User: The target is methylmalonyl-CoA epimerase from Bacteria candidate phyla.

Target sequence: MKLHHVGIAVQDMERALAPFRMLGLQESERGTMDNLAISMVQAGESRLEFLQPLGQGPVQRFLERRGAGIHHLAFATPDIEAALDRLKQQGAELIDKRPHRGFGGHLVAFIHPRSFAGLLVELVEVKQEGGSAIESETET

Starting nanobody, numbered sequentially along the chain: EVQLVESGGGLVQTGDSLRLSCAASGSLFRIYPAAWFRQAPGKQRELVARVEVDGSTEYADFAKVRFTISRDTAKQTVYLQMSSLRPEDTAVYYCAVETDMRYYWGQGTQVTVSS

Computed backbone of the complex, before any changes:
Amino acid sequence: MKLHHVGIAVQDMERALAPFRMLGLQESERGTMDNLAISMVQAGESRLEFLQPLGQGPVQRFLERRGAGIHHLAFATPDIEAALDRLKQQGAELIDKRPHRGFGGHLVAFIHPRSFAGLLVELVEVKQEGGSAIESETET
Amino acid sequence: EVQLVESGGGLVQTGDSLRLSCAASGSLFRIYPAAWFRQAPGKQRELVARVEVDGSTEYADFAKVRFTISRDTAKQTVYLQMSSLRPEDTAVYYCAVETDMRYYWGQGTQVTVSS
Repeated sequence: MKLHHVGIAVQDMERALAPFRMLGLQESERGTMDNLAISMVQAGESRLEFLQPLGQGPVQRFLERRGAGIHHLAFATPDIEAALDRLKQQGAELIDKRPHRGFGGHLVAFIHPRSFAGLLVELVEVKQEGGSAIESETET
Repeated sequence: EVQLVESGGGLVQTGDSLRLSCAASGSLFRIYPAAWFRQAPGKQRELVARVEVDGSTEYADFAKVRFTISRDTAKQTVYLQMSSLRPEDTAVYYCAVETDMRYYWGQGTQVTVSS
């Protein structure tokens, strides 16, 4: 599996994005989902996913207790159902037993942090196609 | 997969008591906090009470004296005992499980308190 993105909780999207523009990193996608403002910044073959809560919710509670910072790690898989089945058989504690559509339309699922040394881990389904497999589904 | 089903709502009079129940399915109930929220007509949904996995509780100011949240882990159920109900408590009451990324919600149960 490859690292697909790093999810980062932030209080203010534009203040968070500005330093990365100084590094020459550019926003590739922006939107809202689940009461979060979301921005993706391309960083080589991976991405930074910035999450700004738009109201009360778990990401807002994260900010209140931990401050801005890394919220989760996401790994790309060609077959998320098979990956979840394998993780379950190996004793991982799944938050999502079945995948659902996440930001950008990819199938996603979260695994409980207890199974990954306290890290919140996400699986993202990315079908492998020639060349740029990670982004192929978002270019329709 | 988590499903939450609220029950116990209805029409009552000022001063009455009601007990709301929320039955949960799936494993998330045992590992995440549960909560009750309410939404009155024309208002934003607001926290009523939260119960952590360890049993510790948090209440909104309006609920602190009159309402009690509790959980029964064996039955996978969270309760809201409401006492001394007032017309301003009229709302749809929602059960929730709070994970790291989002809430999982029930469909809600209506509570209407007549004067």

Advisor: All structures and outcomes here are computed predictions, and none has been confirmed by experiment.

User: The first trial puts leucine in place of Ile31 in CDR1 and aspartate in place of Glu58 in CDR2. What happens?

Advisor: Predicted binding is stronger, and this becomes the parent. Leucine keeps isoleucine's contact with the target's His112 but leaves Glu93, while Asp58 gives up a faint touch on the target's Arg61. In CDR3, Thr99 and Arg102 gain contacts with the target's Ile95 and His100, respectively. Neither change can be credited alone.

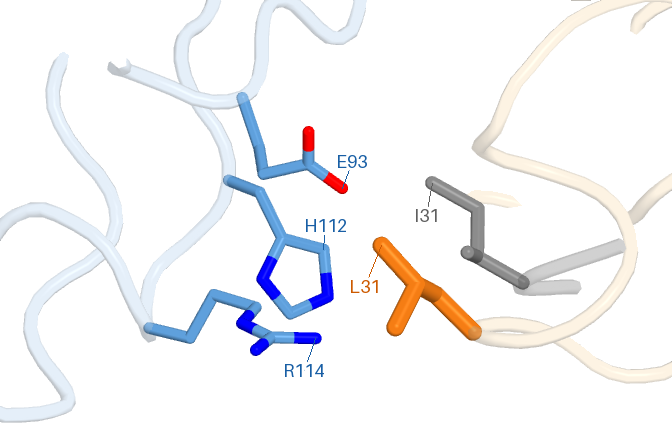
Leucine in place of Ile31 beside the target's Glu93, His112 and Arg114, with the old side chain gray, the new one orange and target residues blue. These views use one predicted model apiece and draw its polar contacts as dashes; the discussion ignores those that don't recur across predictions.

User: What about histidine in place of Ser27 in CDR1?

Advisor: Predicted binding is weaker. Serine hydrogen-bonds to the target's Glu93, whereas histidine bonds to the backbone of Leu94 and Ile95 and rests against Lys97. The binder's Glu1 loses its hold on that same loop, so the ring may displace an existing contact.

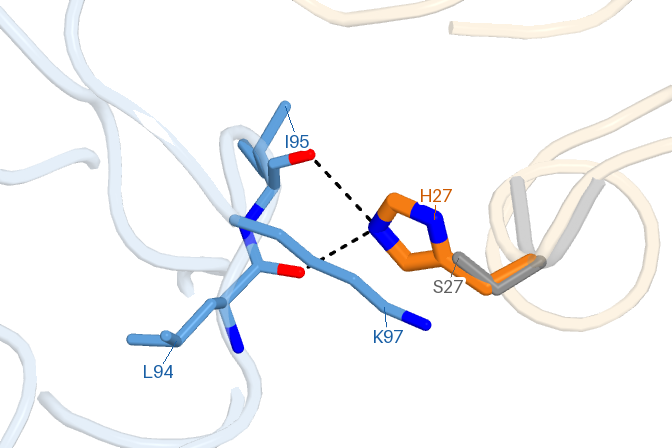
Histidine in place of Ser27 near the target's Leu94, Ile95 and Lys97, with the old binder laid onto the new pose.

User: And isoleucine in place of Thr99 in CDR3?

Advisor: Predicted binding is far weaker. Threonine sits against the target's Ile95, but with isoleucine no reliable complex emerges. The extra bulk or the missing hydroxyl may be responsible.

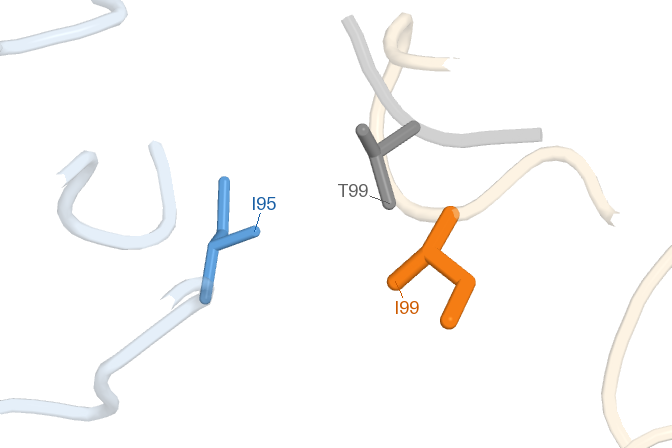
Isoleucine in place of Thr99, with the target's Ile95.

User: How does glycine fare in place of Leu28 in CDR1?

Advisor: It makes predicted binding much weaker, leaving the binder's placement uncertain. Leucine makes a hydrophobic contact with the target's Ile95. Glycine has no side chain to offer and may also loosen the loop.

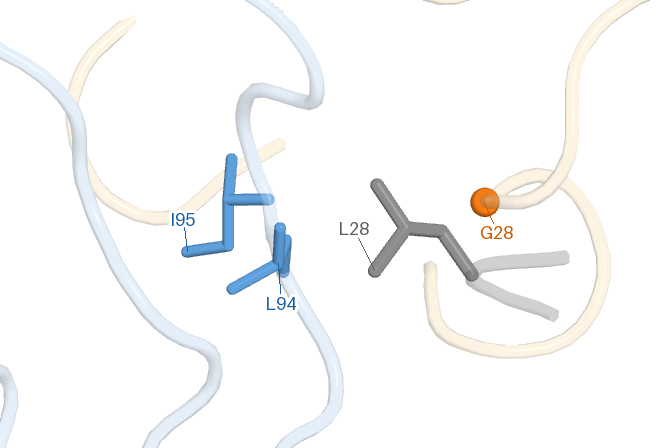
Glycine in place of Leu28, with the target's Leu94 and Ile95.

User: Back at Ser27, what does arginine do in its place?

Advisor: Predicted binding is essentially unchanged, so the parent stays. Serine's hydrogen bond to the target's Glu93 becomes a salt bridge, with some added packing. Unlike histidine, arginine keeps that partner, which may explain why it is tolerated.

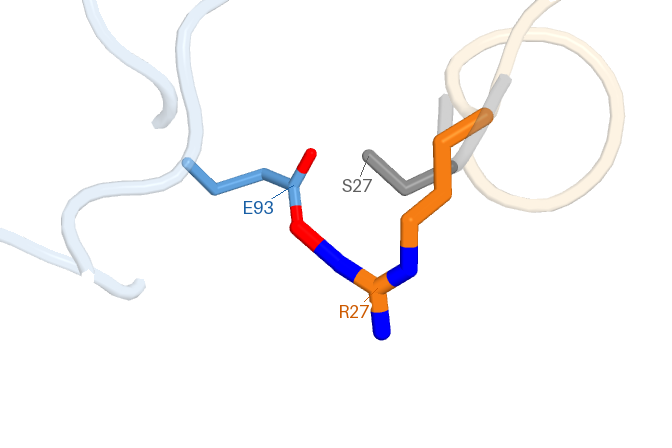
Arginine in place of Ser27, with the target's Glu93.

User: What about phenylalanine in place of Leu28?

Advisor: That gives weaker predicted binding. Leucine nestles against the target's Ile95, while the ring only grazes Leu94 and Ile95. The binder's Glu1 also loses its contacts with Ile95 and Lys97. Shape seems to matter here as well as hydrophobicity.

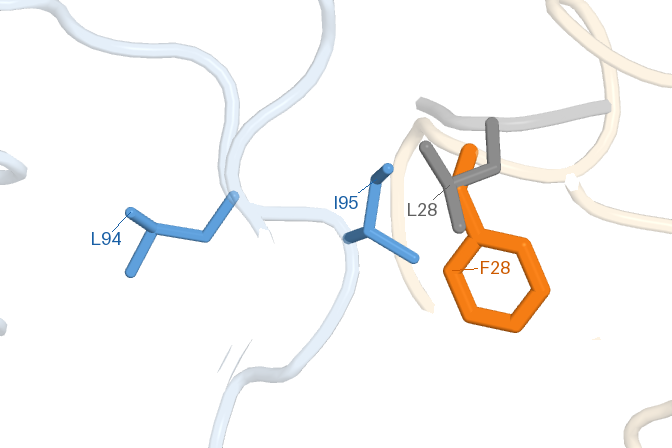
Phenylalanine in place of Leu28, with the target's Leu94 and Ile95.

User: The next trial has tryptophan in place of Glu52 in CDR2 and histidine in place of Tyr104 in CDR3. How does it compare?

Advisor: Together they make predicted binding weaker. Glu52 forms salt bridges with the target's Arg61 and Arg65, while uncharged tryptophan only lies against Arg61. His104 retains tyrosine's hydrogen bond to the target's Asp96 but trades a bond to Ile95's backbone for packing. The lost salt bridges are a plausible cause, though either change could be responsible.

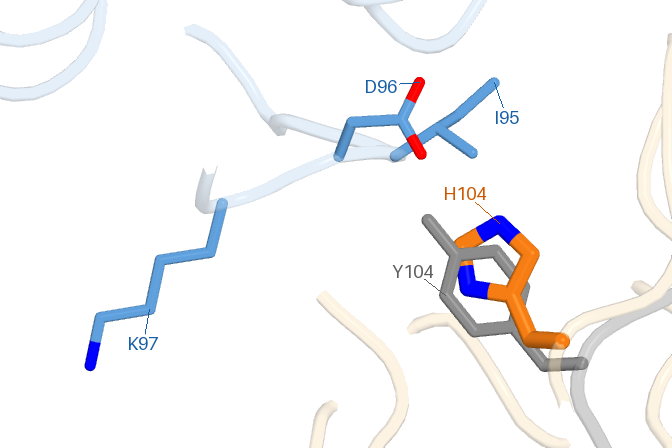
Histidine in place of Tyr104, with the target's Ile95, Asp96 and Lys97.

User: And glutamate in place of Asp100 in CDR3?

Advisor: Predicted binding comes out stronger, and the change joins the parent. Like aspartate, glutamate hydrogen-bonds through its backbone to the target's His71 and touches Leu120. It also reaches the target's Pro113, so the extra methylene probably improves packing while preserving the charge.

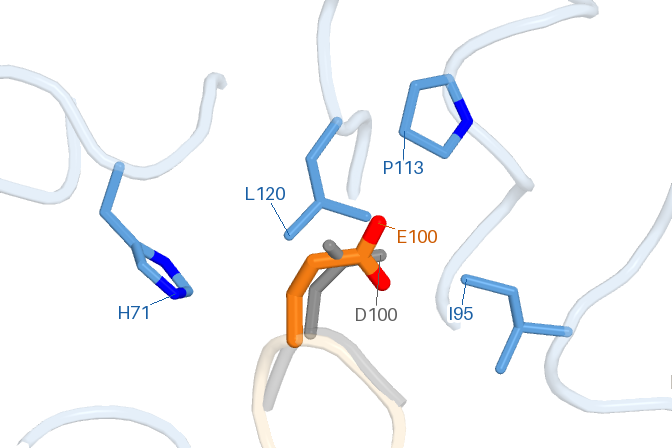
Glutamate in place of Asp100, with the target's His71, Ile95, Pro113 and Leu120.

User: What follows from glutamate in place of Arg50 in CDR2, with serine in place of Arg102 in CDR3?

Advisor: Far weaker predicted binding. Arg50 lies against the target's Arg61 despite their like charges, and glutamate instead forms salt bridges with Arg61 and Arg65, which looks favorable. However, Arg102 hydrogen-bonds to and presses against the target's His100, whereas serine merely brushes Pro58. This trial cannot separate the two effects.

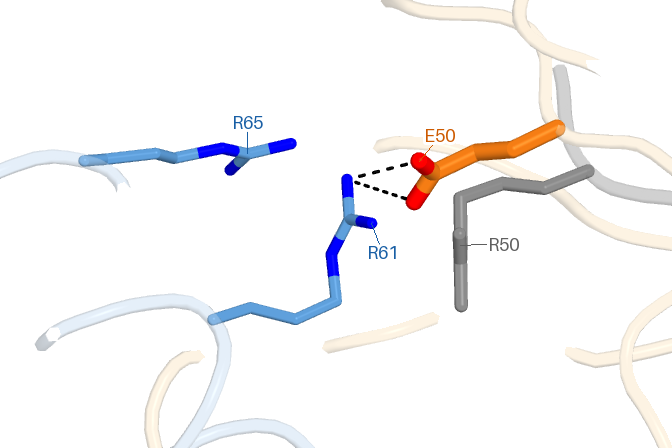
Glutamate in place of Arg50, with the target's Arg61 and Arg65.

User: How about aspartate in place of Tyr32 in CDR1?

Advisor: Predicted binding becomes much weaker. Aspartate keeps tyrosine's hydrogen bond and contact with the target's His112 but no longer reaches Ile95. The binder's Leu28 and Glu1 lose their hold on Ile95 too. A small charged group probably cannot replace the ring against that hydrophobic side chain.

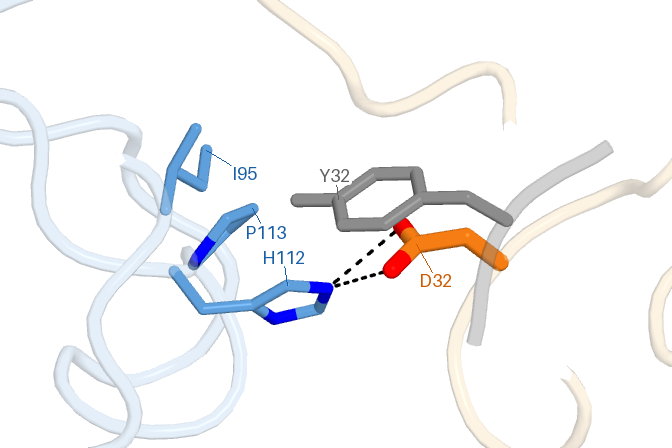
Aspartate in place of Tyr32, with the target's Ile95, His112 and Pro113.

User: And valine in place of Ala34 in CDR1?

Advisor: Predicted binding is stronger, so valine is carried forward in the parent. Neither residue consistently touches the target, and the contacts do not explain the gain. Better support for the binding loops is one possibility.

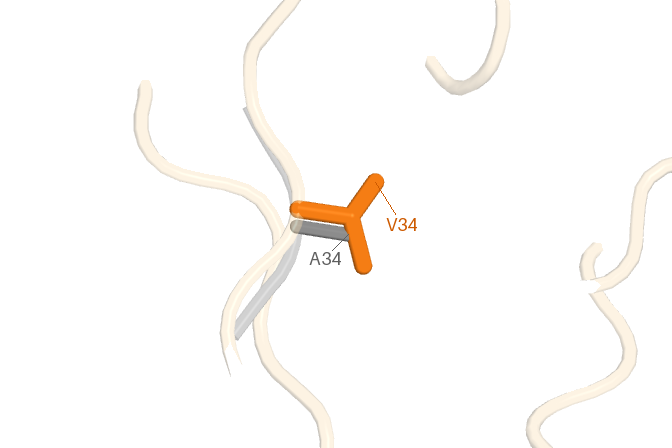
Valine in place of Ala34, with no target residue close enough to be drawn.

User: What does tyrosine do in place of Thr99?

Advisor: It leaves predicted binding far weaker. In this parent, threonine only skims the target's Pro58 and Ile95, yet tyrosine yields no dependable arrangement of the complex. Isoleucine did the same, suggesting that this position has little room or helps shape CDR3.

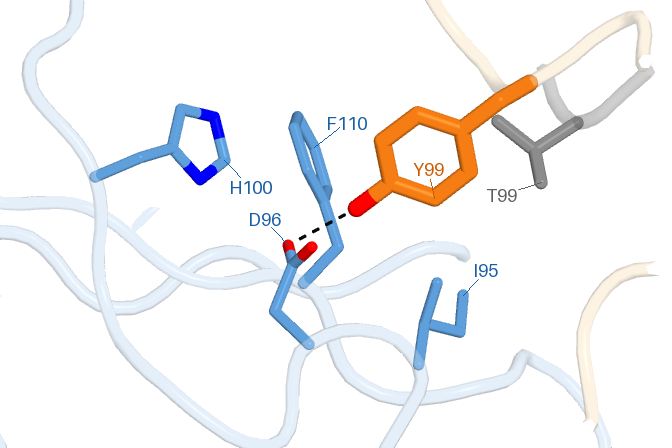
Tyrosine in place of Thr99, with the target's Ile95, Asp96, His100 and Phe110.

User: What about aspartate in place of Arg50, on its own?

Advisor: Predicted binding is much weaker. Aspartate replaces the like-charge contact with a salt bridge to the target's Arg61, but the binder's Glu1 and Ser27 lose their hydrogen bonds to Leu94 and Glu93, respectively. Arg50 may help position the binder, perhaps by balancing its own Glu52 and Glu98, which also engage Arg61.

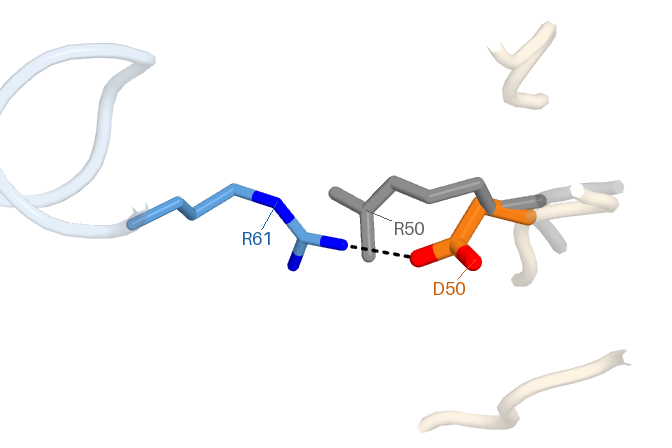
Aspartate in place of Arg50, with the target's Arg61.

User: And histidine in place of Tyr32?

Advisor: The result is weaker predicted binding, though the drop is smaller than with aspartate. Histidine touches and hydrogen-bonds to the target's His112 but misses Ile95. Both replacements lose that contact, which suggests that tyrosine's value lies in spanning the two target residues.

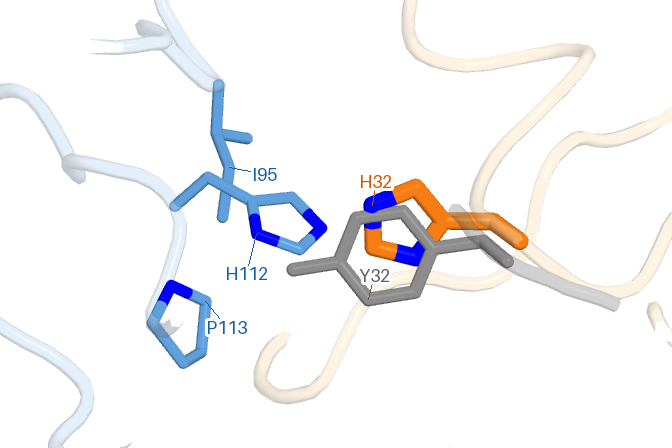
Histidine in place of Tyr32, with the target's Ile95, His112 and Pro113.

User: How does phenylalanine in place of Leu28 fare in the current parent?

Advisor: Predicted binding is again weaker. This time the ring settles against the target's Leu94 as well as leucine's partner, Ile95. But the binder's Glu1 loses its backbone bond to Leu94, and Leu31 loses the contact with Glu93 that it has in this parent. The larger side chain may crowd its neighbors.

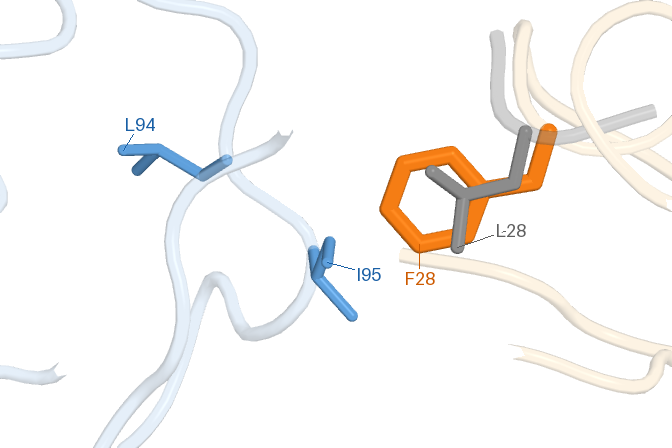
Phenylalanine in place of Leu28 in the current parent, with the target's Leu94 and Ile95.

User: What about tyrosine in place of Glu98 in CDR3?

Advisor: Predicted binding turns far weaker. Glutamate touches the target's Pro58 and forms a salt bridge with Arg61. Tyrosine lies against Gly57 and Pro58 but leaves Arg61, as does the binder's Arg50. New contacts elsewhere, including a salt bridge from Arg102 to the target's Asp96, apparently cannot make up for the lost charge pair.

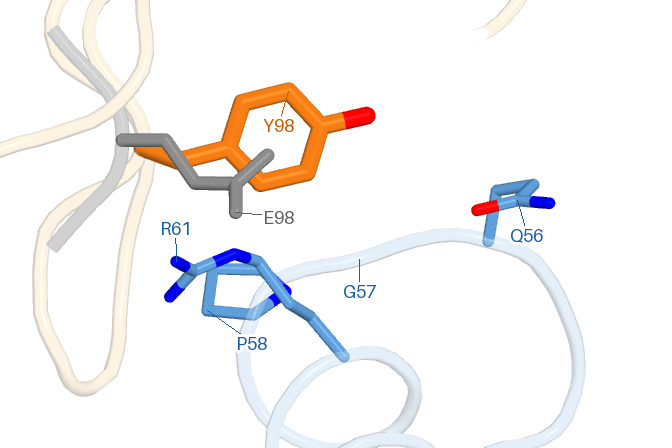
Tyrosine in place of Glu98, with the target's Gln56, Gly57, Pro58 and Arg61.

User: And tryptophan in place of Arg50?

Advisor: Predicted binding is weaker here too. Tryptophan keeps contact with the target's Arg61 without the like charge, but the binder's Glu52 loses its salt bridge to Arg61, and Glu1 its backbone bond to Leu94. This fits the idea that Arg50 organizes the surrounding interface.

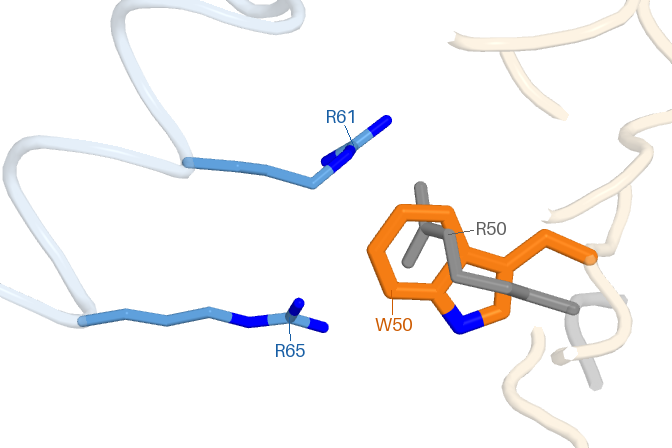
Tryptophan in place of Arg50, with the target's Arg61 and Arg65.

User: Which design is best overall?

Advisor: It is the one with leucine in place of Ile31, valine in place of Ala34, aspartate in place of Glu58 and glutamate in place of Asp100. Its predicted binding is far stronger than the starting design's, and its interface is modelled with confidence.

Final sequence: EVQLVESGGGLVQTGDSLRLSCAASGSLFRLYPVAWFRQAPGKQRELVARVEVDGSTDYADFAKVRFTISRDTAKQTVYLQMSSLRPEDTAVYYCAVETEMRYYWGQGTQVTVSS

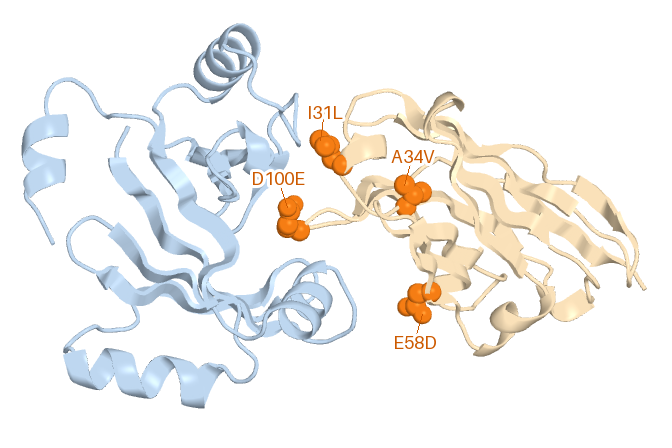
The whole final complex, with the target pale blue, the binder pale orange and the side chains that differ from the start as orange spheres.

User: What does this target want from a binder?

Advisor: The predictions favor well-fitted hydrophobic contact around the target's Ile95 and His112, with leucine at binder position 28 and tyrosine at 32. Along the same target loop, the binder's Glu1 bonds to the backbone, Tyr104 bonds to Asp96, and serine or arginine at 27 engages Glu93.

At the target's Arg61, they favor an acid at binder position 98 and arginine at 50, with Glu52 bridging to both Arg61 and Arg65.

In CDR3, they favor the small Thr99 and a glutamate at 100, long enough to reach the target's Pro113. The binder's Met101 lies against Leu51, His71 and Phe110, Arg102 against His100, and Tyr103 against Gly57 and Pro58, though none of these three is changed on its own. Away from the target, valine is preferred to alanine at 34.

The predictions argue against histidine at 27, glycine or phenylalanine at 28, shorter polar residues at 32, tyrosine at 98 and bulkier residues at 99. They also disfavor replacing Arg50 simply because it faces a like charge, since even a new salt bridge there can come with losses elsewhere.